The target was a HEPN domain-containing protein, or possibly just one domain of it. Its site combined a helical face, neighbouring loops and an exposed strand. All structures and binding outcomes here were computed from models, not measured.

The target sequence: MIEFEESVSTPESWFRQSWEMYEASKALYEVFSDREPIQSEHDNYRRVGAMKGAMLLLGLSAENALKGAFVFQSKPDLSKDRLDPKHFHKIAHDLSDVARKLDLDLTESQRDLLERLTIFVQWASKYQAPLRKSEHEKASGKMKLVYPSDYELVEDLISDLRNNSGFDETYGWPYKS

The starting minibinder, 63 residues long: MEVELDLEFSPDGRLSVAIKITTSPEDEEDARELMASIAQTKTEYAKLNGLIIDFEGLEVVVN

Modelled complex:
Amino acid sequence: MIEFEESVSTPESWFRQSWEMYEASKALYEVFSDREPIQSEHDNYRRVGAMKGAMLLLGLSAENALKGAFVFQSKPDLSKDRLDPKHFHKIAHDLSDVARKLDLDLTESQRDLLERLTIFVQWASKYQAPLRKSEHEKASGKMKLVYPSDYELVEDLISDLRNNSGFDETYGWPYKS
Amino acid sequence: MEVELDLEFSPDGRLSVAIKITTSPEDEEDARELMASIAQTKTEYAKLNGLIIDFEGLEVVVN
């Protein structure tokens, strides 16, 4: 049985969800990249939706890993029996900002990746267009997915963050510490 | 083999997709078959049923 405070304050739960979304994103990419011909209008919808879903889930995968690292470093105050959703909400939607707040030493490829994933999570994978013309123009040239390199970058990010968030390769996660 | 998908929404609500595949010489035939499958399938469907996605800038780069 997992209490609310234990769930949201335990880096393992965030990283587990990160890996789950990572694998789901890969599965959707495989649907998009199916070499069989499109045979119906709904087959086309399926493949386009899978591409957008893969982009969204890859971004959410990175977001959950960043949240896991944030929980580990910040050890949020749960004395009020709740987490401040506005604080996590704002942080969660700008992945570059979360990485900056964590003082991560990112390569240029990792910085570029997080910028692109932020666009996916915020609107581009969910909507045909943003609510504002300025967001559409700002996103031009940033709506890019590179397979498999972006997946390799996200996998490395998750692993590095996990290894710096209390995970031990010999003993696993340190519960009751 | 790397597949780069570069997406852009057009003003009329259509989605433009540029596809760049970068590969090694030993995988060139596979990369060109993948590109042809993606481009041919989407283009033929668009001709028959109306276009939702425009494919632009289809490129195979061999290193």

The binder's first strand paired with the target backbone from Met143 to Tyr147, while its helix lay along the target's Arg35 to Asn44. This design was the initial incumbent, the best so far, on which mutants were built and against which they were judged. Every change was in the binder.

We begin with tyrosine in place of both Glu8 and Asp30, whose predicted effect was negative. Strand residue Glu8 had hydrogen-bonded to the target's Ser140, and helix residue Asp30 had formed a salt bridge with its Arg35. The mutant could not be placed reliably, and either lost carboxylate may have mattered.

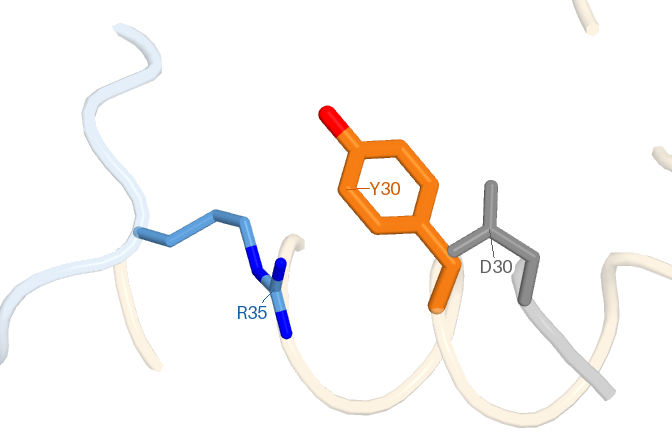
Tyrosine in place of Asp30 near the target's Arg35, with the old side chain gray, the new one orange and target residues blue. In every panel, a dashed line is a polar contact in that particular model; the description keeps to bonds found in a majority of the models.

Glycine in place of Pro11, with arginine in place of Glu33, was predicted to stabilize the complex. Loop position 11 made no lasting contact either way. On the helix, Glu33 had made none either, but arginine lay against the target's Arg35 and formed a salt bridge with Glu36. That charge pairing plausibly helped, though contacts also shifted elsewhere. This mutant became the incumbent.

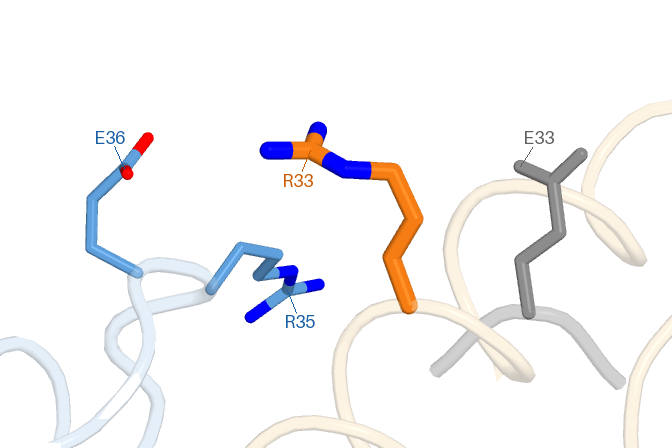
Arginine in place of Glu33, with the target's Arg35 and Glu36.

Next came phenylalanine in place of Ile38 and isoleucine in place of Gln40, both on the helix. The predicted effect was positive. The binder's Ile38 had only grazed the target's Phe32 and Arg47, whereas the larger ring rested against both, probably filling the space better. Position 40 traded contact with the target's Pro37 for a light touch on the target's Ile38. Both changes were carried forward.

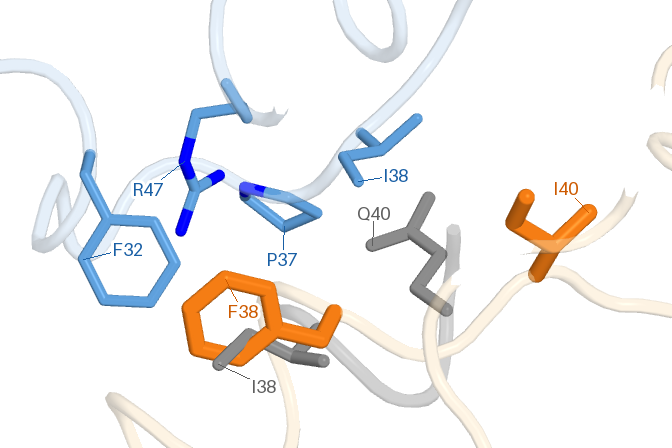
Phenylalanine in place of Ile38 and isoleucine in place of Gln40, with the target's Phe32, Pro37, Ile38 and Arg47.

Threonine in place of Asp6 and serine in place of Asp30 were together predicted to destabilize the complex. Strand position 6 merely brushed the target's Met143 and Lys144, before and after. Ser30 still hydrogen-bonded to the target's Arg35, but a neutral hydroxyl cannot make a salt bridge, which may explain the setback.

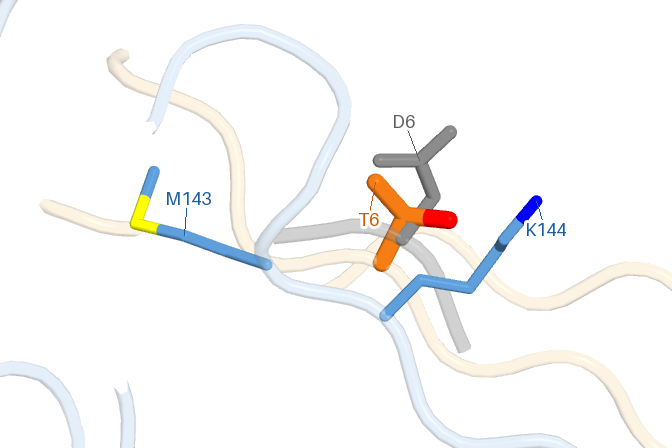
Threonine in place of Asp6, with the target's Met143 and Lys144.

With glutamate in place of Arg33 and isoleucine in place of Phe38, the predicted effect was strongly negative. These reversions left Glu33 hardly reaching the target's Arg35, while the binder's Ile38 kept the target's Phe32 but lost Arg47. The binder's Ser37 also lost a backbone hydrogen bond, suggesting a less well seated helix.

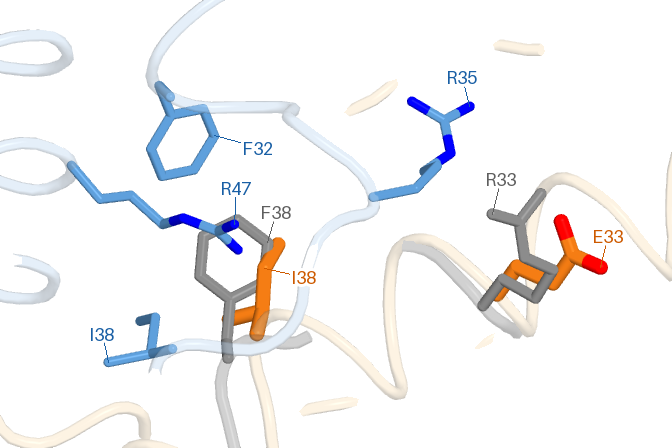
Isoleucine in place of Phe38 and glutamate in place of Arg33, with the target's Phe32, Arg35, Ile38 and Arg47.

A mutant with threonine in place of Leu5 and methionine in place of Phe55 was predicted to destabilize the complex. Leu5 had nestled against the target's Phe32, Met51 and Met55; the smaller, polar threonine kept only Met51 and the backbone bond to Leu145. On the binder's third strand, Phe55 had touched the target's Phe32, Ile38 and Val48, but methionine found no steady partner. Both changes apparently thinned the hydrophobic packing.

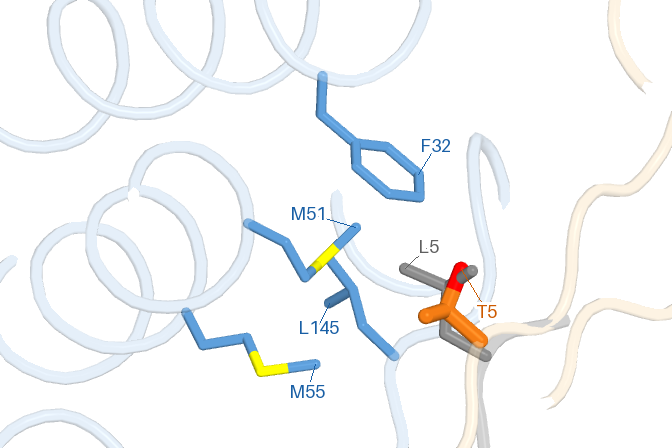
Threonine in place of Leu5, with the target's Phe32, Met51, Met55 and Leu145.

For isoleucine in place of Phe38, now with threonine in place of Leu48, the predicted effect was negative. Position 38 again lost the target's Arg47, and position 48, further along the helix, let go of the target's Ser40. Suspicion fell on the missing ring, although that change was not isolated.

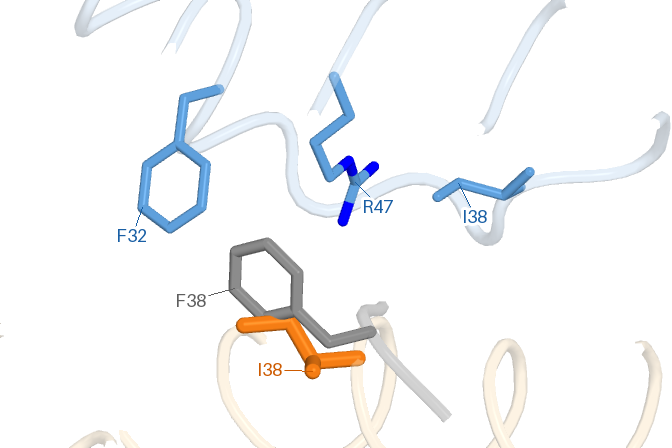
Isoleucine in place of Phe38, with the target's Phe32, Ile38 and Arg47.

Phenylalanine in place of Asp6, alongside glutamate in place of Leu34, was predicted to destabilize the complex greatly. No dependable pose emerged. Asp6 had been peripheral, whereas helix residue Leu34 had sat against the target's Ser33 and Arg35. Despite the nearby arginine, a charged group may have been costly in that packed position.

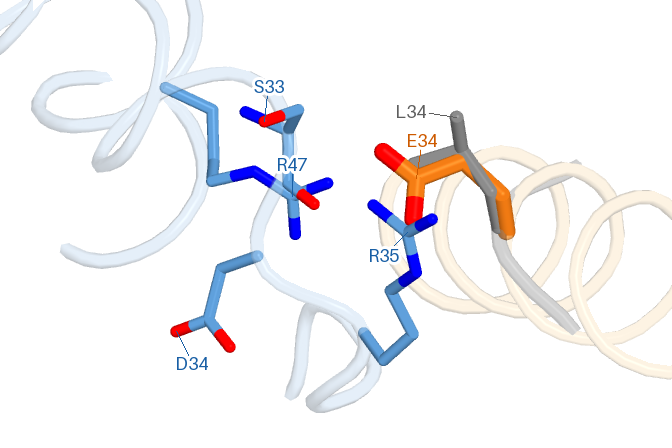
Glutamate in place of Leu34, overlaid on the earlier pose, with the target's Ser33, Asp34, Arg35 and Arg47.

The predicted effect was negative for glutamine in place of Glu8 with alanine in place of Val17. Position 8 lost its faint contact with the target's Ser140 and Met143. Val17, on the second strand, had touched the target's Met51, which alanine was presumably too short to reach. The binder's Phe55 also slipped off the target's Phe32 and Val48.

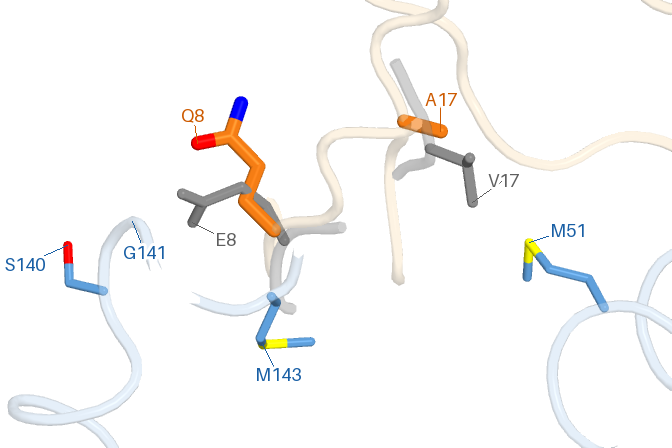
Glutamine in place of Glu8 and alanine in place of Val17, with the target's Met51, Ser140, Gly141 and Met143.

Then came tyrosine in place of Glu4 and methionine in place of Phe9, both on the pairing strand. Their predicted effect was severely negative, and the binder's position became uncertain. Glu4 had rested on the target's Val146, and Phe9 against its Trp123, Gln128 and Met143. Flexible methionine may have been a poor substitute for a flat ring there, but the tyrosine could also have been responsible.

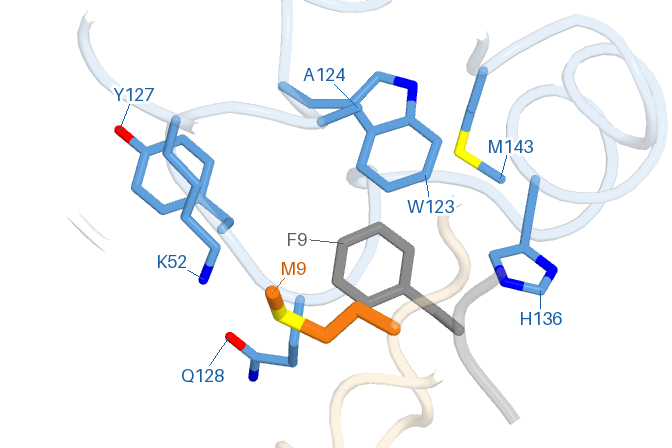
Methionine in place of Phe9, overlaid on the earlier pose, with target residues including Trp123, Gln128 and Met143.

Valine in place of Leu15 and alanine in place of Leu48 had an essentially neutral predicted effect. On the second strand, Leu15 had skimmed the target's Val48, Met51 and Lys52, and valine settled against Lys52. Ala48 gave up the target's Ser40, suggesting that contact was dispensable. The incumbent stayed.

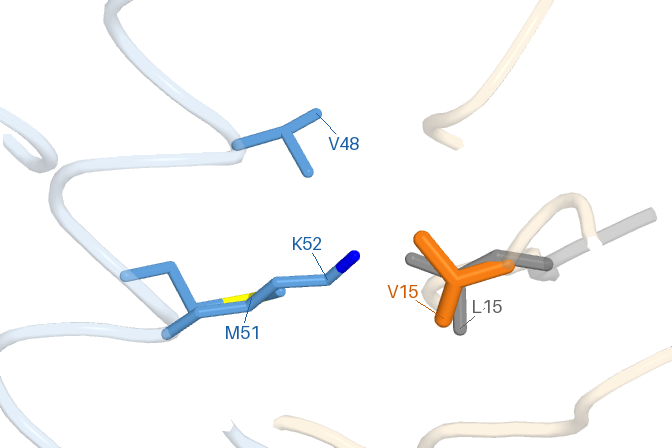
Valine in place of Leu15, with the target's Val48, Met51 and Lys52.

Putting phenylalanine in place of Leu7 and valine in place of Phe38 was predicted to destabilize the complex. Phe7 retained the leucine's contacts with the target's Met51 and Met55 and added packing on Met143. Val38, however, abandoned the target's Phe32 and Arg47 for the target's Ile38. Once more, a smaller side chain at 38 seemed the likelier cause.

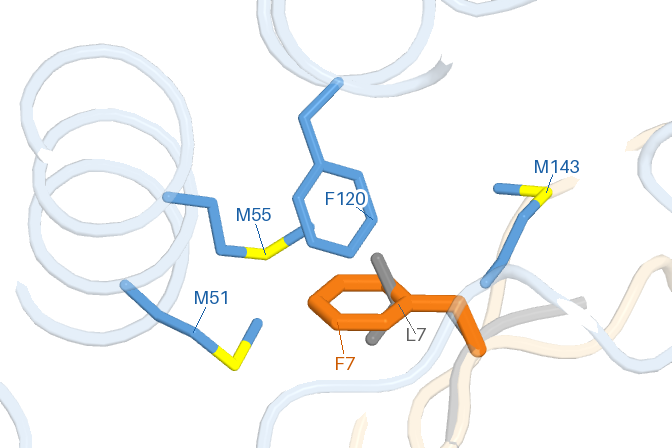
Phenylalanine in place of Leu7, with the target's Met51, Met55, Phe120 and Met143.

With threonine in place of Glu2 and methionine in place of Val17, the predicted effect was negative. The shorter Thr2 lost the hydrogen bond to the target's Ser149 and only brushed the preceding residues. Met17 kept the target's Met51 and reached its Phe32, but the binder's Phe55 lost contact with that ring, so the added length may simply have displaced a neighbour.

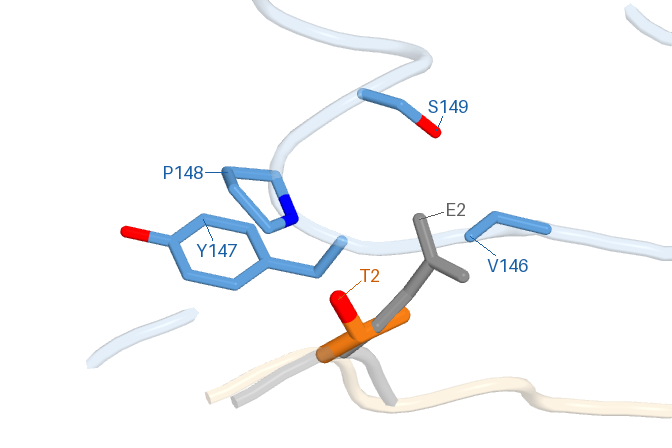
Threonine in place of Glu2, with the target's Val146, Tyr147, Pro148 and Ser149.

Leucine in place of Glu2 plus phenylalanine in place of Val3 was predicted to destabilize the complex sharply, leaving no trustworthy pose. Leucine could not supply the side-chain hydrogen bond to the target's Ser149. Val3 had paired with the backbone of the target's Tyr147, and a bulky ring might have disturbed that pairing.

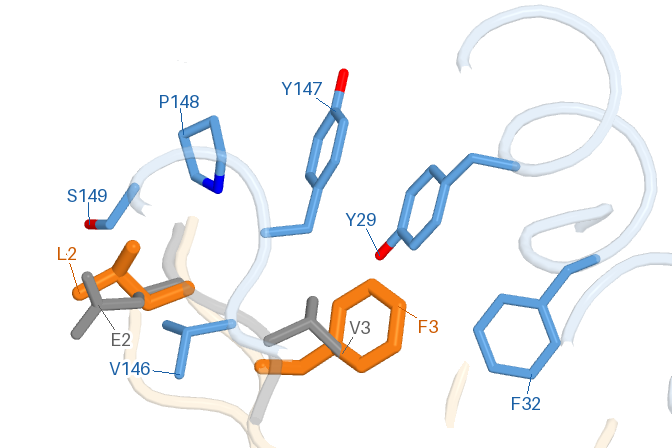
Phenylalanine in place of Val3 and leucine in place of Glu2, overlaid on the earlier pose, with target residues including Tyr147 and Ser149.

The predicted effect of methionine in place of Leu7 and arginine in place of Leu48 was about nil. Met7, similarly sized and nonpolar, preserved the packing on the target's Met51 and Met55 and the backbone bond to Met143. Arg48 lost the target's Ser40, again without evident cost. Neither change was kept.

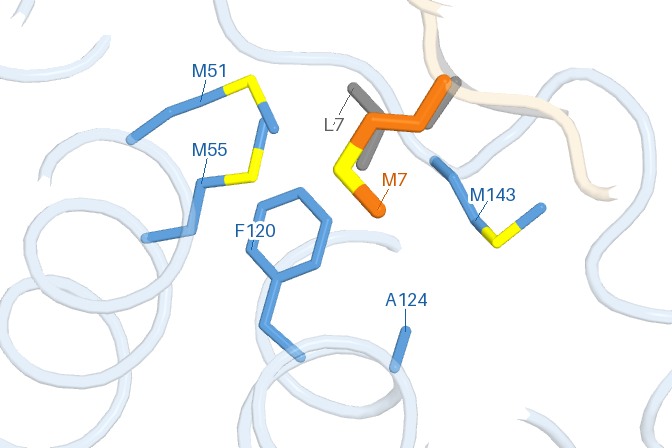
Methionine in place of Leu7, with target residues including Met51, Met55 and Met143.

For methionine in place of Lys42 and leucine in place of Glu44, the predicted effect was strongly positive. Neither charged helix residue had held a steady contact. Now Leu44 leaned on the target's Asn44, and Met42 grazed its Met51. The pose shifted: the binder's Glu8 gained hydrogen bonds to the target's Ser140 and Gly141 backbone, while contacts with the target's Met55 and Gln128 were lost. Nonpolar side chains may have let the helix settle differently, since their own contacts hardly explained so large a gain.

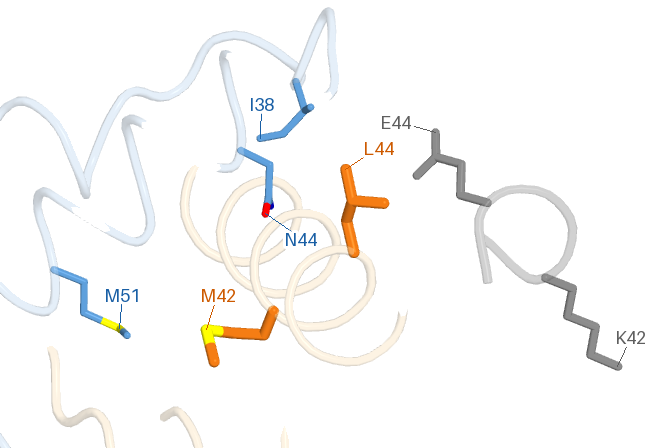
Leucine in place of Glu44 and methionine in place of Lys42, with the old binder overlaid on the new pose beside the target's Ile38, Asn44 and Met51.

That mutant was the overall best, with a confidently modelled interface and a predicted effect that was strongly positive relative to the start. It carried Gly11, Arg33, Phe38, Ile40, Met42 and Leu44.

Its sequence: MEVELDLEFSGDGRLSVAIKITTSPEDEEDARRLMASFAITMTLYAKLNGLIIDFEGLEVVVN

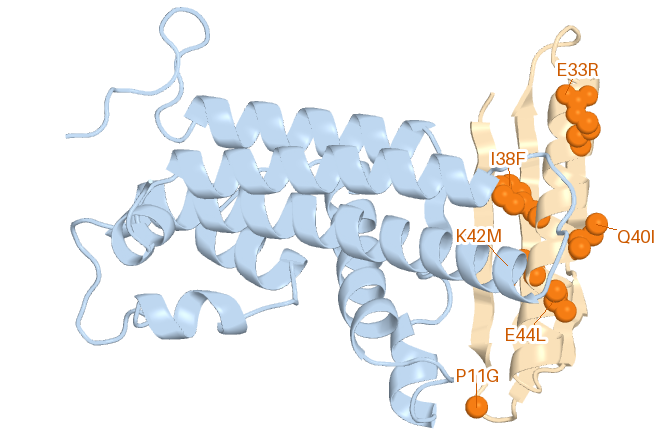
The final complex, with the target pale blue, the binder pale orange and side chains that differ from the start as orange spheres.

So what did this target want? With changes always paired, individual preferences remained inferences. The predictions favored a binder strand paired with the target's Met143 to Tyr147, with leucine at 5 and leucine or methionine at 7 against the target's Met51, and phenylalanine at 9 against its Trp123. Glutamates at 2, 4 and 8 served the target's Ser149, Lys144 and Ser140 respectively.

On the helix, the predictions favored Asp30, Arg33 and Leu34 around the target's Arg35, an aromatic ring at 38 against its Phe32, and nonpolar residues at 42 and 44. Position 48 appeared tolerant. They argued against shrinking the side chains at 5 or 38, resizing Val17, removing the charge at 30, adding charge at 34, or trading the strand's glutamates for bulky, uncharged residues.